Side-chain substitutions in a nanobody against a dinitrogenase iron-molybdenum cofactor biosynthesis domain-containing protein

The target, from Thermodesulfobacteriota: MKIAVPIEGEMIAEHFGHAPQFAIYTVEGDTLKKELLVPPPHEPGVIPQWLSSLGVDCILCGMLGHRAVAFFEEFGIKIVSGVPPMPADEAVAQFLAGTLRVTPRFCGGGHGHGCGGHGHRL

The starting nanobody, numbered sequentially along the chain: QVQLVETGGGLVQAGGSLRLSCAASGSISGITSLGWFRQAPGKEREFVATIIRALGSTYYADSVKGRFTISRDNGKNMVYLQMHSLKPEDTAIYYCAANVIRLGRGLEQIYYWGQGTQVTVSS

Folding the sequences together gives this model.
Amino acid sequence: MKIAVPIEGEMIAEHFGHAPQFAIYTVEGDTLKKELLVPPPHEPGVIPQWLSSLGVDCILCGMLGHRAVAFFEEFGIKIVSGVPPMPADEAVAQFLAGTLRVTPRFCGGGHGHGCGGHGHRL
Amino acid sequence: QVQLVETGGGLVQAGGSLRLSCAASGSISGITSLGWFRQAPGKEREFVATIIRALGSTYYADSVKGRFTISRDNGKNMVYLQMHSLKPEDTAIYYCAANVIRLGRGLEQIYYWGQGTQVTVSS
Repeated sequence: MKIAVPIEGEMIAEHFGHAPQFAIYTVEGDTLKKELLVPPPHEPGVIPQWLSSLGVDCILCGMLGHRAVAFFEEFGIKIVSGVPPMPADEAVAQFLAGTLRVTPRFCGGGHGHGCGGHGHRL
Repeated sequence: QVQLVETGGGLVQAGGSLRLSCAASGSISGITSLGWFRQAPGKEREFVATIIRALGSTYYADSVKGRFTISRDNGKNMVYLQMHSLKPEDTAIYYCAANVIRLGRGLEQIYYWGQGTQVTVSS
């Protein structure tokens, strides 16, 4: 599983299109690899296509507009949006632990909350 | 499906120790973390401890920090909860839990639960 996180330094960047880097986390069984990559220029669909070409399965990010959501969905990249300001490594750790809490998405991205056990927020 | 089987519960006096074990079986490739929750009578199920498979990182509820240790056995899909300095308020049913992330047509996050094991701490 490959997880992309737009970053500024160690922190999740609030806007993926202006993030100076992406952290790509490859999770395979008992191993995790982290790569730092410089994204292509922010143009409509360019970054989602680039992440798709890397084999990215999901993105952890702040709030997304519906246009960006449409591009990620077109490329089959799953979206975890509404992640609060925090270190990217910590957000990925909480995601893998099933403890990551996200705020409700403002732009109509729907609420993927609720489960039998507490901690389902995807 | 993931199956979780807990062992090691019992009755112990305050200040005593217990070690809980959990075996995971079935479709275990999607497990991202293994951990423990507990439920005391009349209370909601609460987080105790977890270990993240890919990182080896451990996380604890504040109420158990310094007294409980979570560990896993590589290659056997076993998770352990070593409990020391037990208190009457630790009395609960302890559940093994597995967090599973699946990349089907959508992103799915599912907890699987064991049947639970009773821990009773007498004063």

All structures and effects on binding were derived from computed models, not measured.

With A54V/L103F in the binder, predicted binding went down. In CDR2, A54 had only grazed the target, whereas valine packed against its V27, D30, T31 and L32. In CDR3, phenylalanine kept leucine's contacts with target M1 and D57 and added C58 and K78. Binder R53, however, stopped packing against target G29 and D30, perhaps displaced by its branched neighbor.

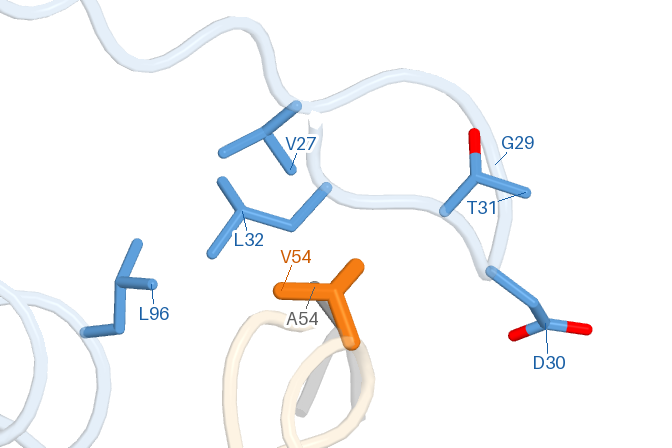
A54V near target V27 and G29 to L32, with the old side chain gray, the new one orange and target residues blue. Throughout, dashed lines are the polar contacts of just the one model drawn; some don't hold up in repeat predictions, and the text doesn't count them.

L103F/R105G in CDR3 left predicted binding about where it was. F103 again reached target C58 and K78, and binder Q109 settled against target G98. Arginine and glycine at 105 both merely brushed target K78. The added packing brought no net benefit in this pairing.

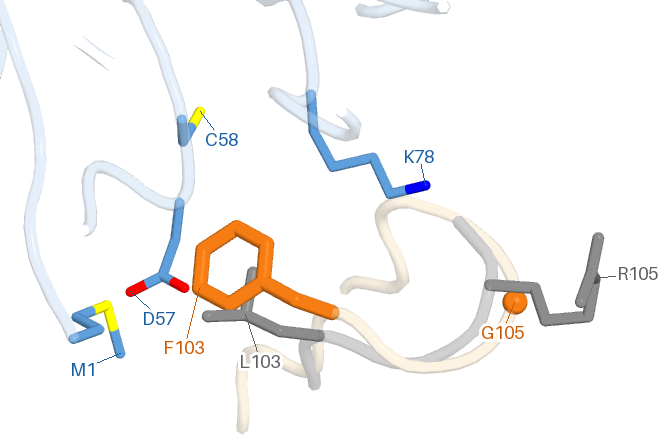
L103F/R105G with target M1, D57, C58 and K78.

L103F/G106E in the same loop favored binding in the model, and this mutant became the parent sequence. The F103 and Q109 contacts reappeared, now with a backbone hydrogen bond from binder G104 to target K78. Like the glycine it replaced, E106 scarcely met K78, although its negative charge may have suited the nearby lysine. The gain belonged to the pair of substitutions.

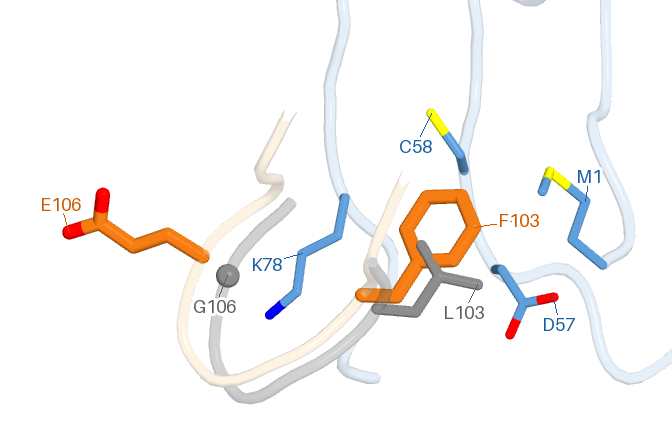
L103F/G106E with target M1, D57, C58 and K78.

The L55F/F103L mutant was predicted to engage the target about as strongly as the parent sequence. In CDR2, L55 had rested on target L32 and A93; phenylalanine left A93 but spread across Y25, L32, D89, V92 and L96. Leucine at 103 gave up target C58 and K78, so gains and losses may have canceled.

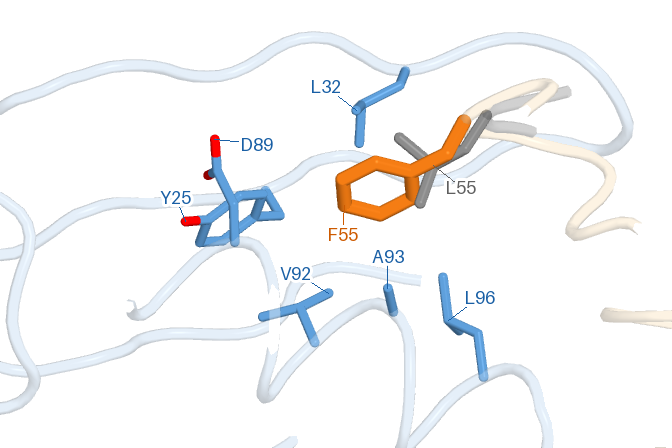
L55F with target Y25, L32, D89, V92, A93 and L96.

With L55H/F103Y, predicted binding fell sharply. No reliable bound arrangement emerged, so new contacts could not be assigned. Both substitutions put polar groups where hydrocarbon side chains had packed, at target L32 and A93 and around M1 and C58, and either might have been costly to bury.

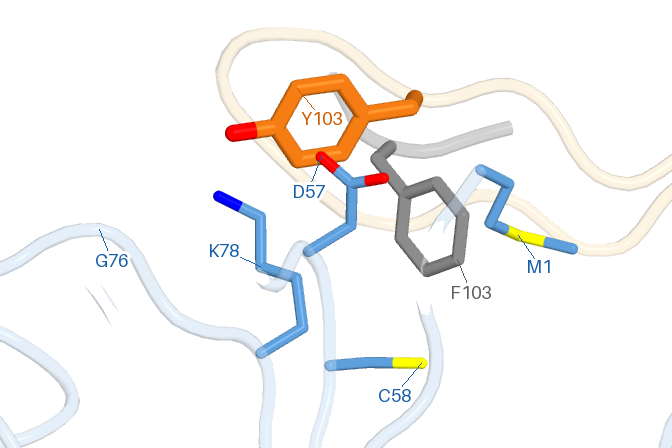
F103Y with target M1, D57, C58, G76 and K78.

R53Y/A54S in CDR2 greatly weakened predicted binding. R53 had lain against target G29 and D30 and formed a salt bridge with D30; the uncharged tyrosine hardly reached either. Serine lost the packing that A54 had in the parent sequence against target T31. Removal of the charge pair was a plausible cause, though it was not isolated.

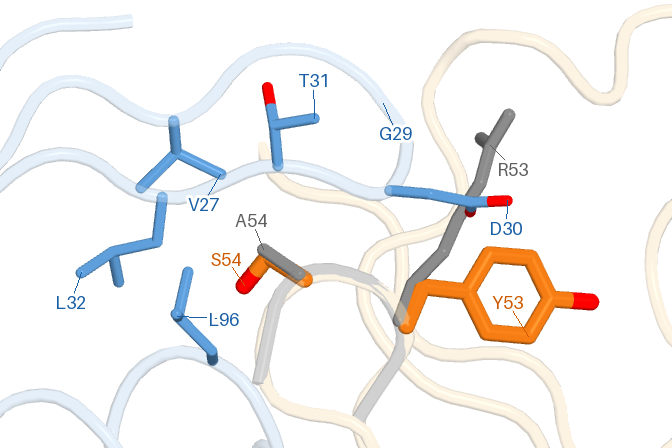
R53Y/A54S with target V27, G29, D30, T31, L32 and L96.

R53L/N99G, spanning CDR2 and CDR3, strongly disfavored binding in the model. The nanobody adopted a different pose, with L53 only skimming target L96. The salt bridge from position 53 was again gone, and glycine, lacking N99's hydrogen bond to the target L96 backbone, made no lasting contact.

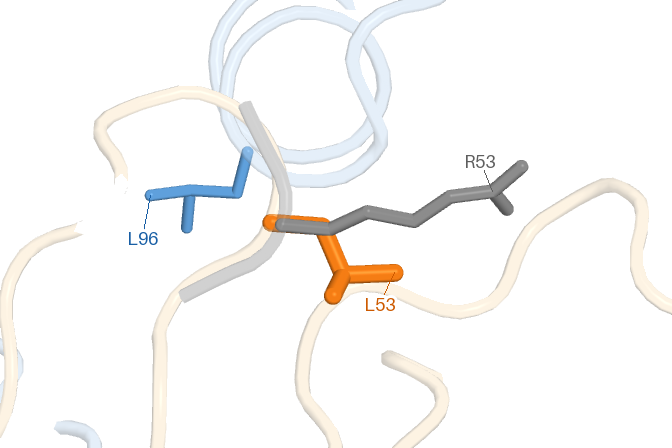
R53L with target L96, the old binder laid onto the new pose.

The N99L mutant was predicted to engage the target far more strongly than the parent sequence, and replaced it. Leucine gave up the hydrogen bond to target L96 and lay only loosely beside F95 to G98. Elsewhere, binder T50 gained packing on target A97, and binder Y59 packed on A93 and hydrogen-bonded to E90, while Q109 and Y111 lost contacts. A nonpolar side chain of asparagine's size may have let the nanobody seat better on this largely hydrophobic helix end.

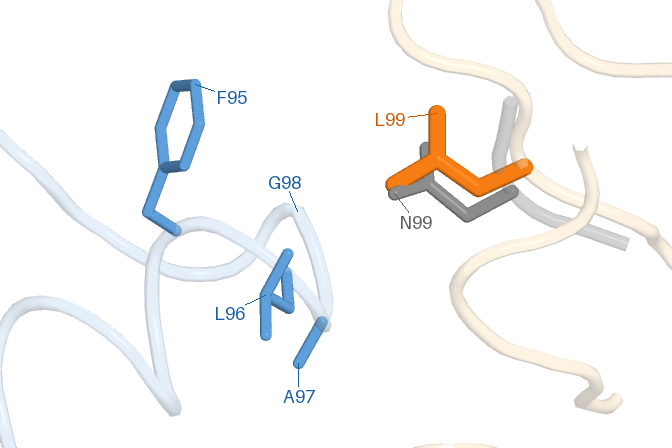
N99L with target F95, L96, A97 and G98.

With S33Y/A54H, predicted binding dropped steeply, and the model found no dependable pose. In CDR1, S33 had hydrogen-bonded to the target L96 backbone, while A54 had packed on target T31. Rings in place of these small side chains probably crowded the interface.

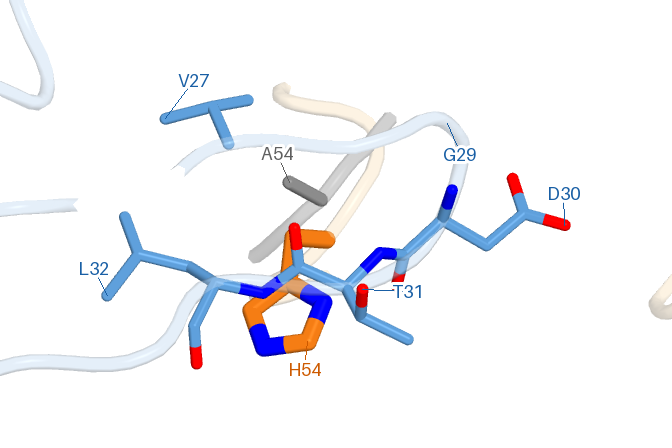
A54H with target V27 and G29 to L32, the mutant laid onto the earlier design's pose.

F103I/E106S in CDR3 weakened predicted binding. Isoleucine retained target M1, D57, C58 and K78 but missed F95, which F103 had by then reached. Serine, like glutamate, made only glancing contact with target K78. Either the lost aromatic packing or the lost charge could have been responsible.

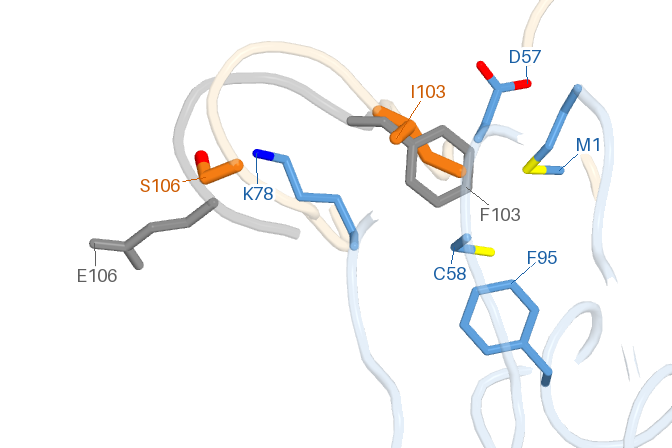
F103I/E106S with target M1, D57, C58, K78 and F95.

Y59A in CDR2 had a roughly neutral influence on predicted binding, and the parent sequence kept its tyrosine. Y59 had hydrogen-bonded to target E90 and packed along A93, Q94 and A97, whereas alanine made no persistent contact. These interactions were evidently dispensable, and so were unlikely to explain the earlier gain from N99L.

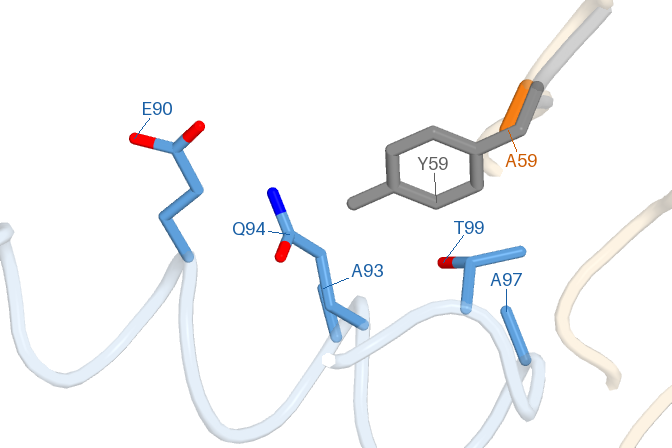
Y59A with target E90, A93, Q94, A97 and T99.

The S33F/Y59H mutant was predicted to engage the target far less strongly than the parent sequence, and yielded no trustworthy pose. Phenylalanine could not supply serine's hydroxyl near the target L96 backbone. Since position 59 had tolerated truncation, bulk at 33 was the likelier cause, although histidine near target E90 and A93 could not be ruled out.

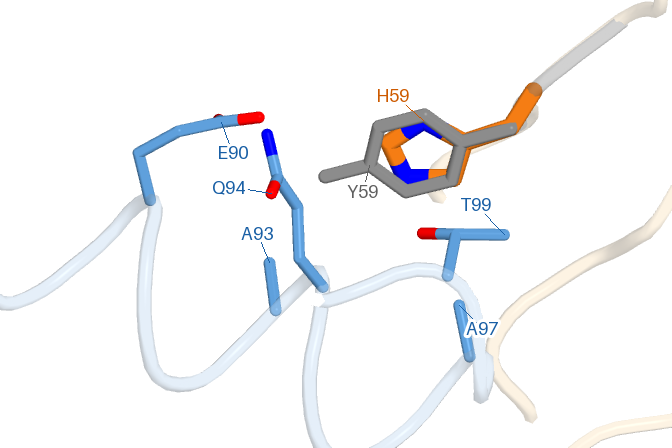
Y59H with target E90, A93, Q94, A97 and T99, the mutant laid onto the earlier design's pose.

With T32G/S33T in CDR1, predicted binding went far down, again without a credible pose. Both original residues had hydrogen-bonded to the target L96 backbone, and T32 had also packed on that leucine. Glycine removed a side chain and threonine added a methyl branch, and either may have upset a close fit.

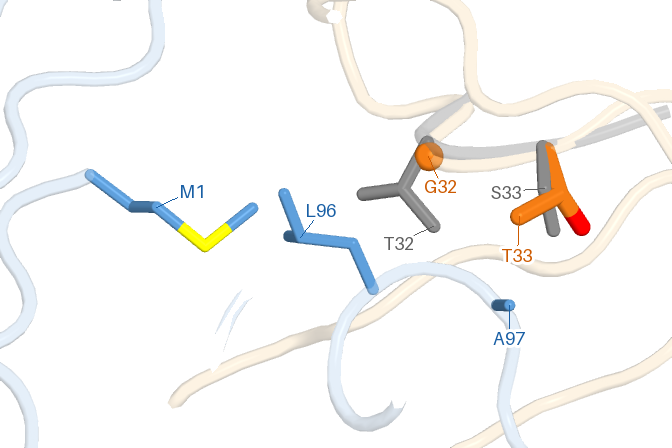
T32G/S33T with target M1, L96 and A97.

T32F/G104Y in the binder markedly weakened predicted binding. F32 packed on target M1, V27 and L96 but lost the hydrogen bond to L96, and Y104 lost glycine's backbone hydrogen bond to target K78. The salt bridge between framework R72 and target D30 also disappeared, as did F103's contact with target F95. New contacts, including those of binder I101 and Q109, apparently did not compensate.

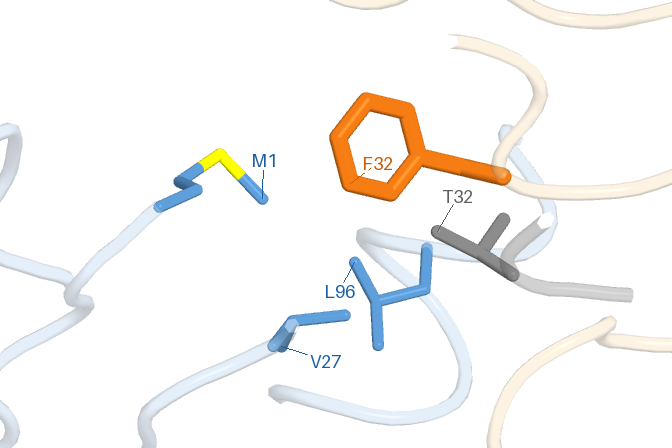
T32F with target M1, V27 and L96.

I52V/Q109M, in CDR2 and CDR3, favored binding in the model and entered the parent sequence. The shorter valine released target A93 but kept L96 and A97. Methionine packed on target F95, which glutamine had only grazed, and binder I101 gained contact with target L96. A flexible nonpolar chain plausibly suited the aromatic ring, but the two substitutions were not separated.

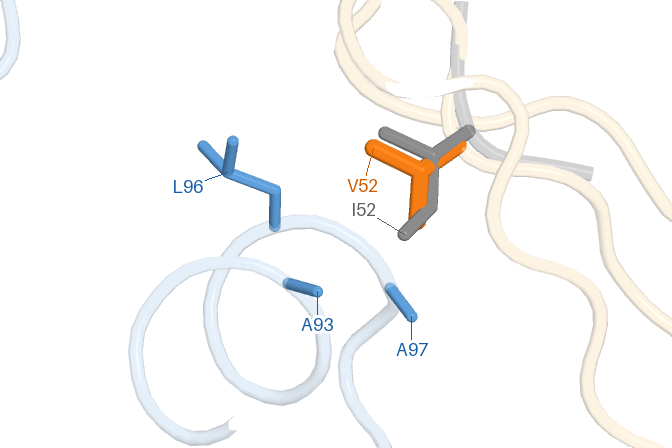
I52V with target A93, L96 and A97.

The S33F/F103L mutant was predicted to engage the target much less strongly than the parent sequence, and in another pose. F33 lost the hydrogen bond to target L96 and lay on V27, while L103 left the patch around target M1 and K78 for D89 and E90. Leucine at 103 had been compatible with the usual pose before, which pointed to the ring at 33.

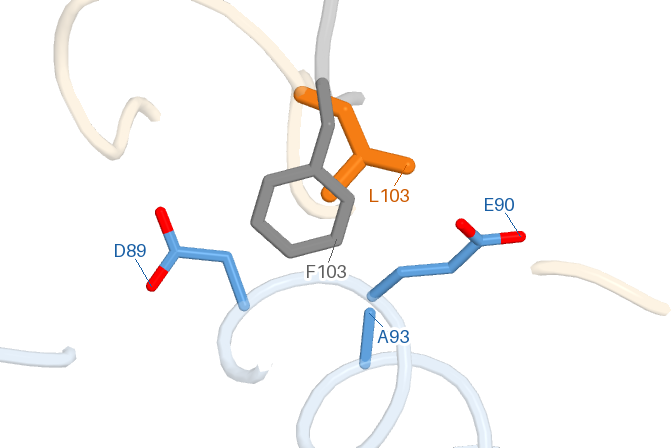
F103L with target D89, E90 and A93, the old binder laid onto the new pose.

The best design overall carried I52V/N99L/L103F/G106E/Q109M. It had a confidently modelled interface and was predicted to bind far better than the starting nanobody.

Its sequence: QVQLVETGGGLVQAGGSLRLSCAASGSISGITSLGWFRQAPGKEREFVATIVRALGSTYYADSVKGRFTISRDNGKNMVYLQMHSLKPEDTAIYYCAALVIRFGRELEMIYYWGQGTQVTVSS

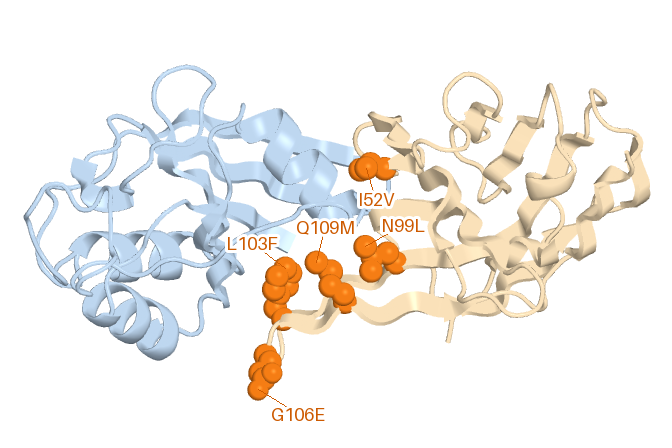
The final complex, with the target pale blue, the binder pale orange and side chains that differ from the start as orange spheres.

The predictions favored a binder that fitted closely around target F95, L96 and A97. Small hydroxyl-bearing residues at binder 32 and 33 hydrogen-bonded to the L96 backbone, and nonpolar V52, I101, L107 and M109 covered these target residues, with L55 on nearby L32 and A93. Leucine at binder 99 gave the only gain traceable to a single substitution, despite little direct contact.

On one flank, the models favored arginine at binder 53, paired along with R72 against target D30, and alanine at 54. On the other, they favored phenylalanine at 103 together with glutamate at 106, and glycine at 104 with its backbone bonded to target K78. Y59 could be spared.

The changes to avoid, all inferred from double mutants, were larger residues at 33 or 54, replacement of T32 or R53, bulk at 104, and polar rings at 55 and 103 together. Extra packing alone was a poor guide to predicted binding, particularly when it came at the expense of hydrogen bonds to the target backbone or salt bridges to D30.